Substitutions in a minibinder against an Actinomycetes polyketide cyclase

A phenylalanine, the only aromatic residue of the site, sat on a target helix among alanines and aspartates, with charged loops and a second, hydrophobic stretch of helix nearby. The target was an Actinomycetes protein of the polyketide cyclase / dehydrase and lipid transport family, possibly a single domain of it, and the binder was a minibinder of 71 residues. Every structure and binding effect described here was computed, not measured.

Target sequence: MRVYEIDRSVAIRRPPDAVFALLADVQDVEPIPRRAPVEMVKEPLGATRIGTRWHERVRLLPGWWLRIESVVTELREPNLLGMDFRSRPWSGHLTYEISTDGDRGSVLHHHEILRVHRPLSALTRPIGRALERHIRERLADLRLVLEEGAPT

Starting binder: MWTEEQRFEKVERWGKELEEIVKKFGEDSEVAKKAREKLEEYREMAKNPKLFVEAIYENYLFKKELYKEAE

This is the structural model for those sequences.
């Protein structure tokens, strides 16, 4: 088993509650298009809270689906959202911390611990690079989405 | 950036979630009528990427309100 830990932040010109509102509905924020087909079920429905779960299926090959389960473990609106996630090849924990940045902005901090199981853990460098790229690209996409609709 | 099709798919998912939340109040309840009105507003907002970001925030707030009433 290999463990990866990544921290990355982005400054966003929207207040913390707007950033939190987007992140709270995880199934709706996936930066698409042209990714593997994804099915996601939220349980229970309604406002996200500690204990809210997502059951996610990602199609990796025709007829082969990866199952990922996530559960909210930390929540302090509008500043903190934390989740445990688990699948066969990996598991871990991620947090989003949102702090005020000036009069009209936020800093969104993504902290993630990823535990990669055998045999996938043998690809240590490629996985670490892929994780960092994924997080960087996700934060950039979130910033772009949030700032396009920013009120003046 | 999401495509228009993706934005509409998200709004329809929101609609199904709202329907489930308000089911216990009855189809003719004031709460269920308000949820259907909000869903139509979100459909209109989804036509414009900038308005869609506002729809995300409004839906988040509306679900919190509904959840309080469901309790």
């Amino acid at each position: 088993m290999r463990v990866y830990e990544i921290d990355r932040s982005v400054a966003i010109r929207r207040p913390p509650d707007a950033v939190f509102a987007l992140l709270a509905d995880v199934q709706d924020v996936e930066p698409i298009p042209r990714r593997a087909p994804v099915e996601m079920v939220k349980e229970p429905l309604g406002a996200t809270r500690i204990g809210t779960r997502w059951h996610e299926r990602v199609r990796l090959l025709p007829g082969w689906w990866l199952r990922i389960e996530s559960v909210v473990t930390e929540l302090r609106e509008p500043n903190l959202l934390g989740m445990d996630f688990r699948s066969r090849p990996w598991s871990g924990h991620l947090t989003y911390e949102i702090s005020t940045d000036g009069d009209r902005g936020s800093v969104l901090h993504h902290h993630e611990i990823l535990r990669v199981h055998r045999p996938l853990s043998a690809l240590t460098r490629p996985i670490g690079r892929a994780l960092e790229r994924h997080i960087r690209e996700r934060l950039a996409d979130l910033r772009l989405v949030l700032e396009e609709g920013a009120p003046t | 950036m999401w495509t228009e099709e993706q934005r509409f798919e998200k709004v329809e998912r929101w609609g199904k979630e709202l329907e489930e939340i308000v089911k216990k109040f009855g189809e003719d309840s004031e709460v269920a009528k308000k949820a259907r009105e909000k869903l139509e507003e979100y459909r209109e907002m989804a036509k414009n990427p900038k308005l869609f970001v506002e729809a995300i925030y409004e839906n988040y707030l509306f679900k919190k309100e509904l959840y309080k009433e469901a309790e």

The binder met the target mainly through helices 1 and 3. Helix 1 faced target D28, K42 and L45, while helix 3 lay along the target helix carrying F20 and reached target R14 and E77. A script chose the substitutions, and each variant was built on the best design so far, called the baseline, and compared with it.

The M1P variant's predicted binding to the target outperformed the baseline. In the binder's opening loop, methionine had grazed target I32, and proline instead grazed target V145 and E148. Elsewhere, binder R13 gained a hydrogen bond to the backbone of target Q27, and binder W14 settled against target D28. The proline's own contacts were too light to explain the gain. M1P was carried forward.

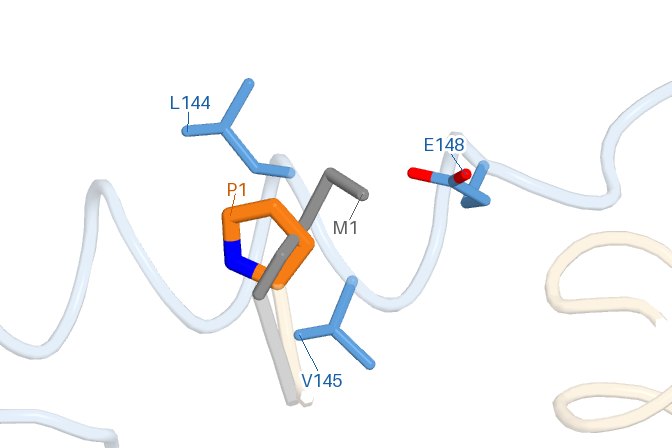
M1P beside target L144, V145 and E148, with the old side chain in gray, the new one in orange and target residues in blue. Only one of the repeated predictions is pictured each time, with dashes for its possible hydrogen bonds; the text counts only contacts that most of the models share.

Honestly, the K10H+Y60F variant looked like a step backward in the predictions. On helix 1, lysine had hydrogen bonded to the backbone of target D28 and E30, whereas histidine rested on target V29. On helix 3, phenylalanine kept the tyrosine's packing but lacked the hydroxyl that bonded to target E77. Binder R13 and W14 also lost their polar links to target D28. Neither substitution could be blamed alone, and the baseline stood.

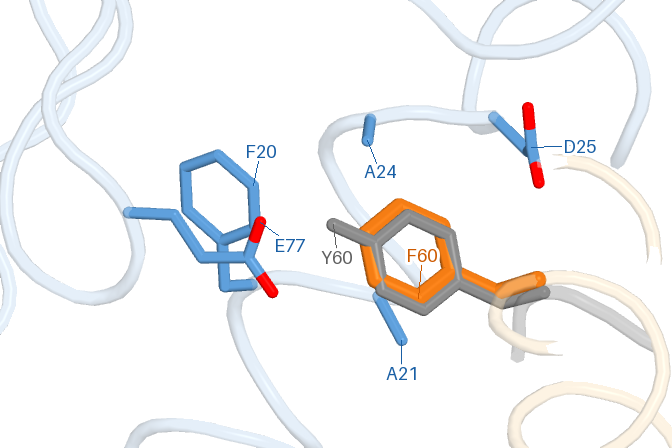
Y60F among target F20, A21, A24 and E77.

Note that I21S was expected to weaken the complex with the target. The helix 1 isoleucine had lain against target G46, but the smaller serine only brushed target L45. Glycine leaves its backbone exposed, and a bulky nonpolar side chain probably covered that surface better. Isoleucine stayed.

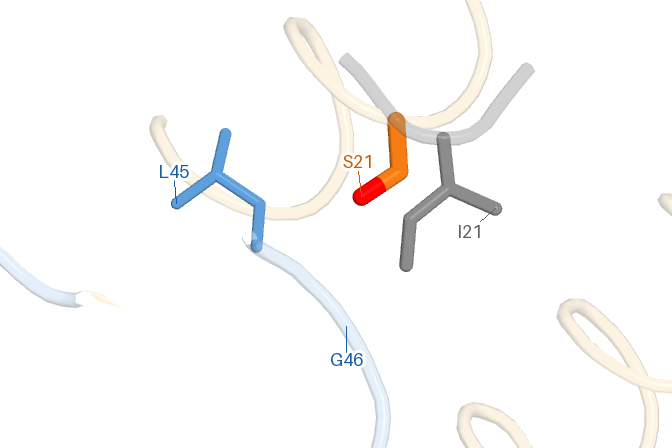
I21S next to target L45 and G46.

Probably, going by the model, Y60I left the binder holding the target far less tightly. Tyrosine had fitted against target F20, A21, A24 and E77, with a hydrogen bond to the last. With isoleucine, the binder could not be placed reliably. A short, branched side chain seemed a poor replacement for a flat ring with a polar edge, and it was discarded.

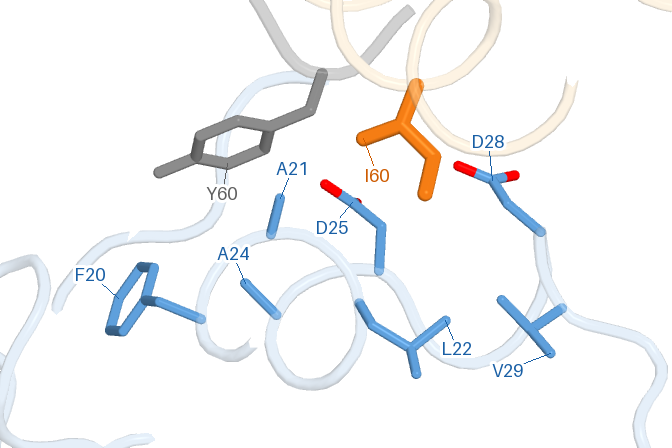
Y60I with target F20, A21, A24 and D25.

The P49F+E54D variant's computed binding fell far below the baseline. On helix 3, P49 had touched target E148, and E54 had formed a salt bridge with target R14. The variant gave no dependable binding arrangement, so there were no new contacts to show which substitution did the harm. The pair was dropped.

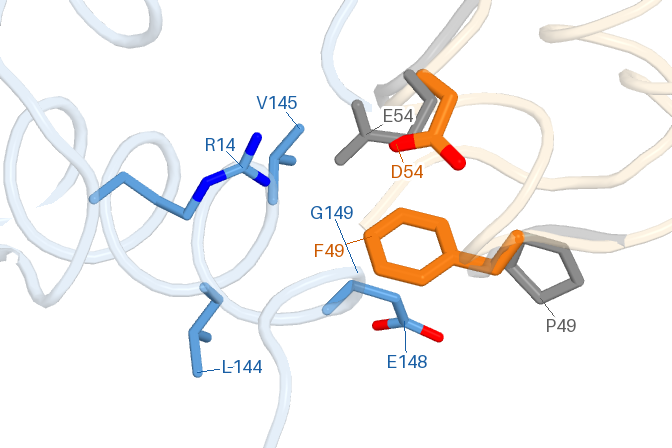
P49F+E54D laid onto the earlier design's pose, near target R14, E148 and G149.

The W2L+Q6E variant looked like a large step backward in predicted binding. Binder W2, in the opening loop, had leaned on target P31 and V145, and Q6 on helix 1 had skimmed target P31 and I32. Neither replacement held a lasting contact, and binder K10 and R13 lost their bonds to target D28. A smaller hydrophobic group, an extra negative charge near an acidic loop, or both could have been responsible. Neither was kept.

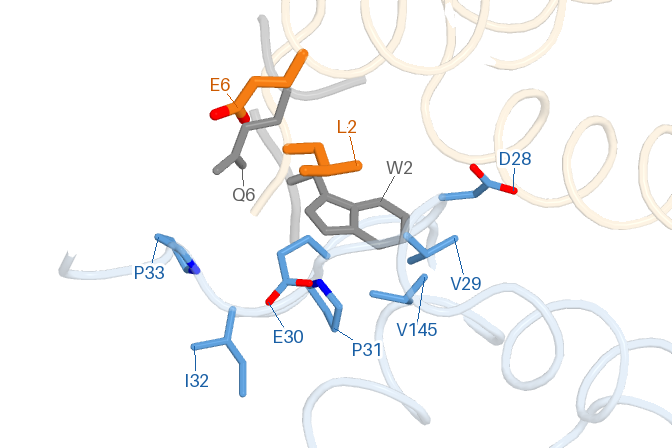
W2L+Q6E near target D28, E30, P31, I32 and V145.

K10Y+E20F was expected to weaken the complex. On helix 1, tyrosine traded the lysine's backbone hydrogen bonds for packing on target V26, while phenylalanine lay on target L45 as glutamate had. Binder R13 and W14 again lost their polar links to target D28. The contact losses clustered around binder position 10, though this variant could not separate the two substitutions. The baseline remained.

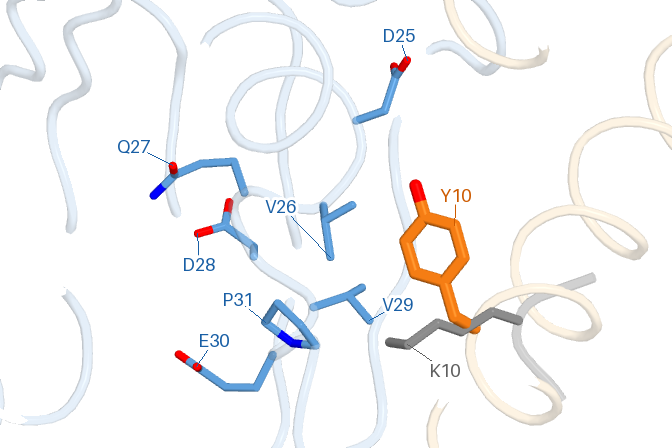
K10Y along the target stretch from D25 to P31.

P49K probably left the binder less tightly bound, according to the prediction. The helix 3 lysine kept the proline's contact with target E148 and added a salt bridge to it, yet binder K10, R13 and W14 lost hydrogen bonds to target Q27 and D28. An attractive local charge pair may have come at the cost of the fit elsewhere. Proline was retained.

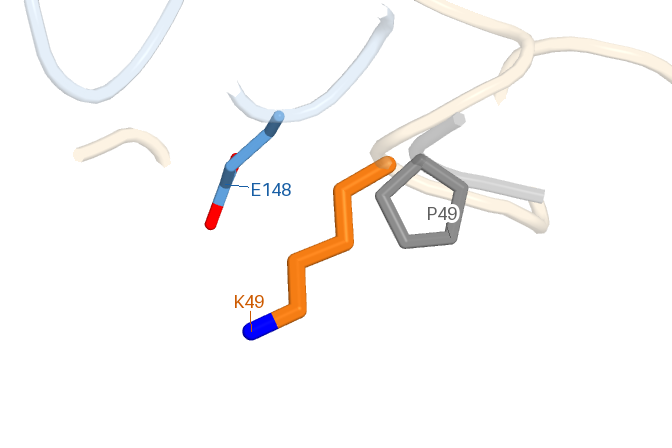
P49K beside target E148.

The E17W variant's modelled binding underperformed the baseline by a wide margin. Although close to the like charge of target D25, this helix 1 glutamate had formed a salt bridge with target K42, touched target L45 and bonded to the backbone of target G46. Tryptophan made no stable contact, and binder R13 and I21 lost contacts too. The spot appeared to need a carboxylate more than bulk, and E17 stayed.

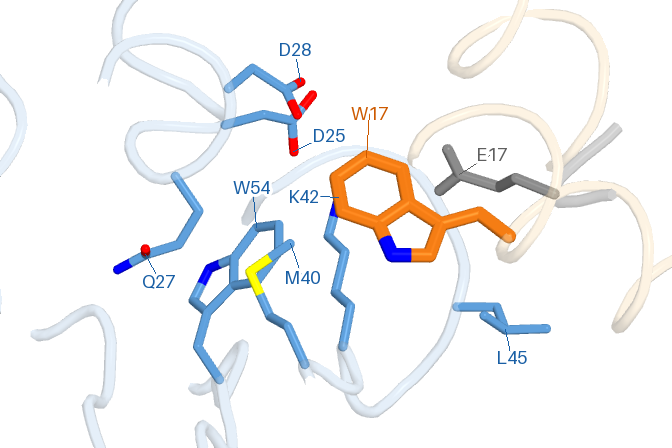
E17W among target D25, K42 and L45.

Frankly, K10Y on its own looked like a predicted setback. The ring lay across target V26, D28 and V29, but the lysine's backbone hydrogen bonds vanished, as did the polar links from binder R13 and W14 to target D28. Tyrosine was thus unfavorable even without E20F, presumably because this acidic stretch preferred a flexible, positively charged donor. It was set aside.

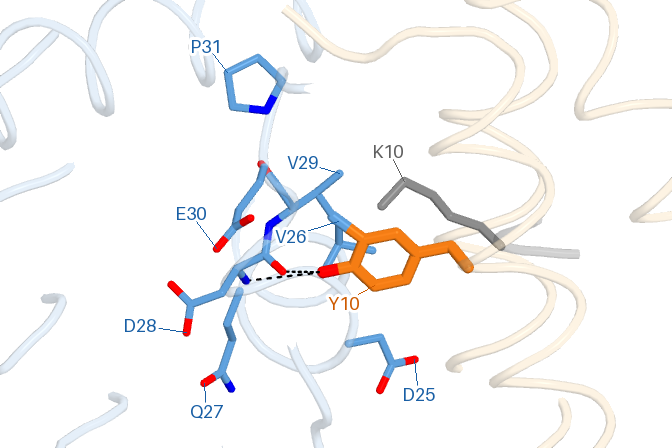
K10Y with target V26, D28, V29 and E30.

Note that I56W+Y67E was expected to strengthen the complex. Both positions lay on helix 3. Tryptophan kept the isoleucine's contact with target L22, reached target D25 and hydrogen bonded to the backbone of target A21, something an isoleucine side chain cannot do. Where tyrosine had simply rested on target A47 and R49, glutamate lay against target G46 and A47, bonded to the A47 backbone and formed a salt bridge with R49. Either substitution could have driven the gain, which came despite lost contacts at binder R13 and W14. Both entered the baseline.

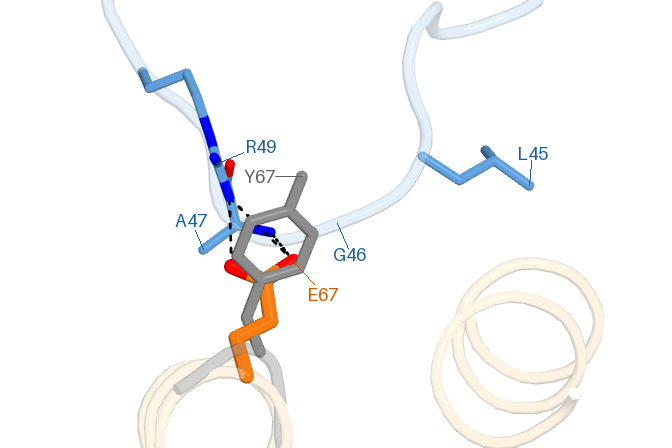
Y67E at target L45, G46, A47 and R49.

Probably, P1H left the binder holding the target about as tightly in the model. Proline had by now only a glancing contact with target V145, and histidine had equally faint ones with target L144 and E148. Neither residue offered much of a grip from the chain's tip, and proline stayed.

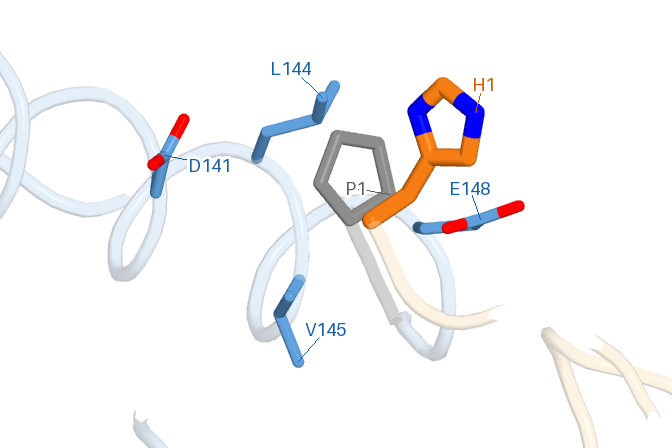
P1H near target L144, V145 and E148.

The V53F+Y60M variant's predicted binding greatly underperformed the baseline. On helix 3, valine had nestled against target V145 and L146, and tyrosine had spanned target F20 and E77. No trustworthy complex emerged for the variant. Crowding at binder position 53 and loss of the ring at position 60 were both plausible causes, and the pair was rejected.

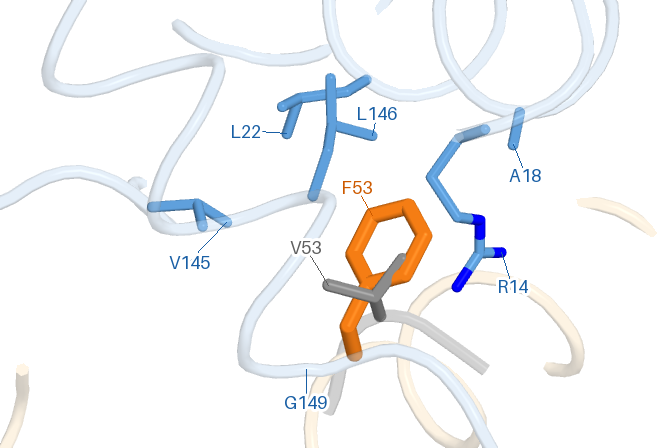
V53F among target R14, L22, V145 and L146.

Honestly, the Y60H variant looked like an improvement in computed binding. Histidine preserved the packing on target F20 and A21 and the hydrogen bond to target E77, while giving up contact with target A24. Of the replacements tried here, it alone shared tyrosine's combination of a flat ring and a hydrogen bond donor. That suggested why it fitted, though the contacts did not explain why it surpassed tyrosine. Y60H was carried forward.

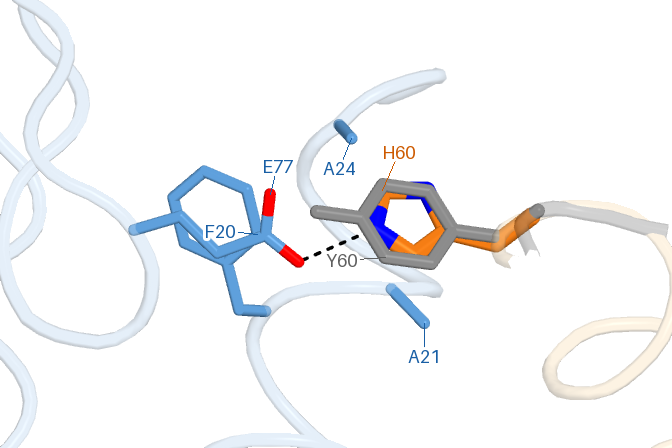
Y60H with target F20, A21, A24 and E77.

E54M was expected to loosen the complex. The helix 3 glutamate had paired with target R14, whereas neutral methionine found no steady partner. With no other contacts changing, the lost salt bridge was the likely cause, and the baseline held.

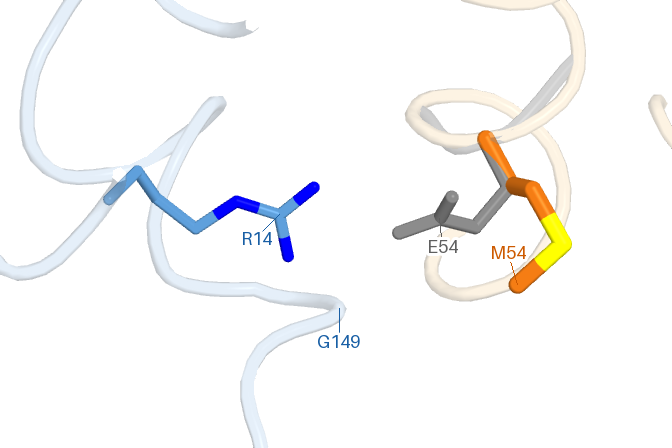
E54M near target R14 and G149.

K10R+E54D probably left the binder more tightly bound, as modelled. Arginine moved the backbone hydrogen bond from target D28 to target D25, and aspartate maintained the salt bridge with target R14. Binder V53 also shifted from target V145 to target R14. Both substitutions preserved charge while altering reach, and neither could be credited alone. Both were kept. The tolerance of E54D here hinted that P49F had caused the earlier pair's trouble, although the baselines differed.

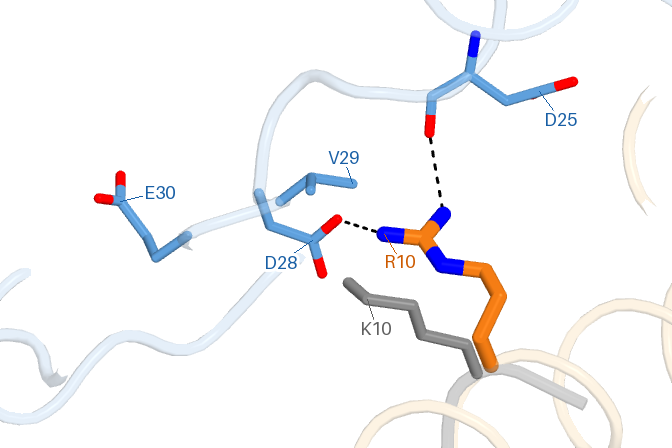
K10R beside target D25, D28, V29 and E30.

The E67D variant's predicted binding underperformed the baseline. Aspartate retained the bond to the backbone of target A47 and the salt bridge with target R49, but lost the packing on target G46 and A47. Binder R10 also lost its bond to target D25. Glutamate's extra methylene apparently helped it lie along this loop, so E67 remained.

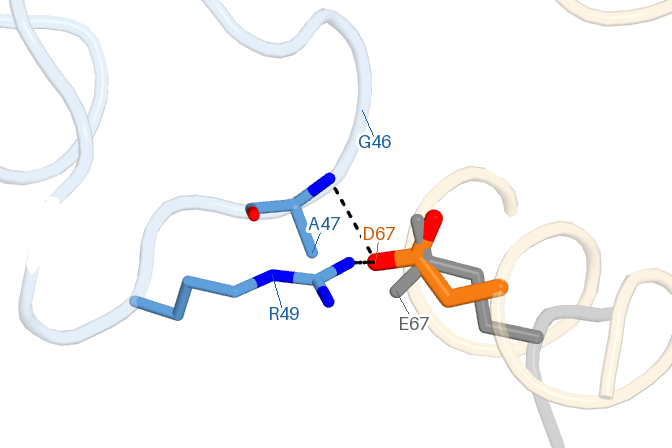
E67D at target G46, A47 and R49.

The best design overall was M1P+K10R+E54D+I56W+Y60H+Y67E. It was predicted to bind far better than the starting design, and its interface was modelled with confidence.

Final binder: PWTEEQRFERVERWGKELEEIVKKFGEDSEVAKKAREKLEEYREMAKNPKLFVDAWYENHLFKKELEKEAE

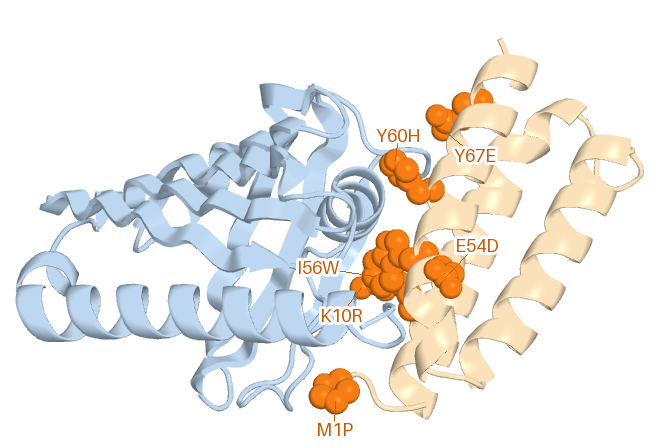
The whole final complex, with the target in pale blue, the binder in pale orange and the side chains that differ from the start as orange spheres.

Taken together, the predictions favored a binder whose helix 3 set rings with hydrogen bond donors against the target helix: H60 on target F20 and A21 and bonded to target E77, and W56 on target L22 and bonded to the A21 backbone. They favored acids on either side, at binder position 54 for target R14 and at position 67 for target R49, where glutamate did better than aspartate. On helix 1, they favored a long, positive side chain at position 10 for the target's acidic stretch, glutamate at 17 for target K42 and G46, and isoleucine over serine at 21. Binder W2 and V53 covered hydrophobic surface at target V145 and L146, though each, like position 56, was changed only as part of a pair.

The predictions argued against aromatic residues at binder positions 10 and 17, removing the ring at 60 or the charge at 54, and replacing P49. Added packing or a new salt bridge was not enough by itself: the favored side chains tended to suit the target's local charge while leaving the binder's main polar contacts in place.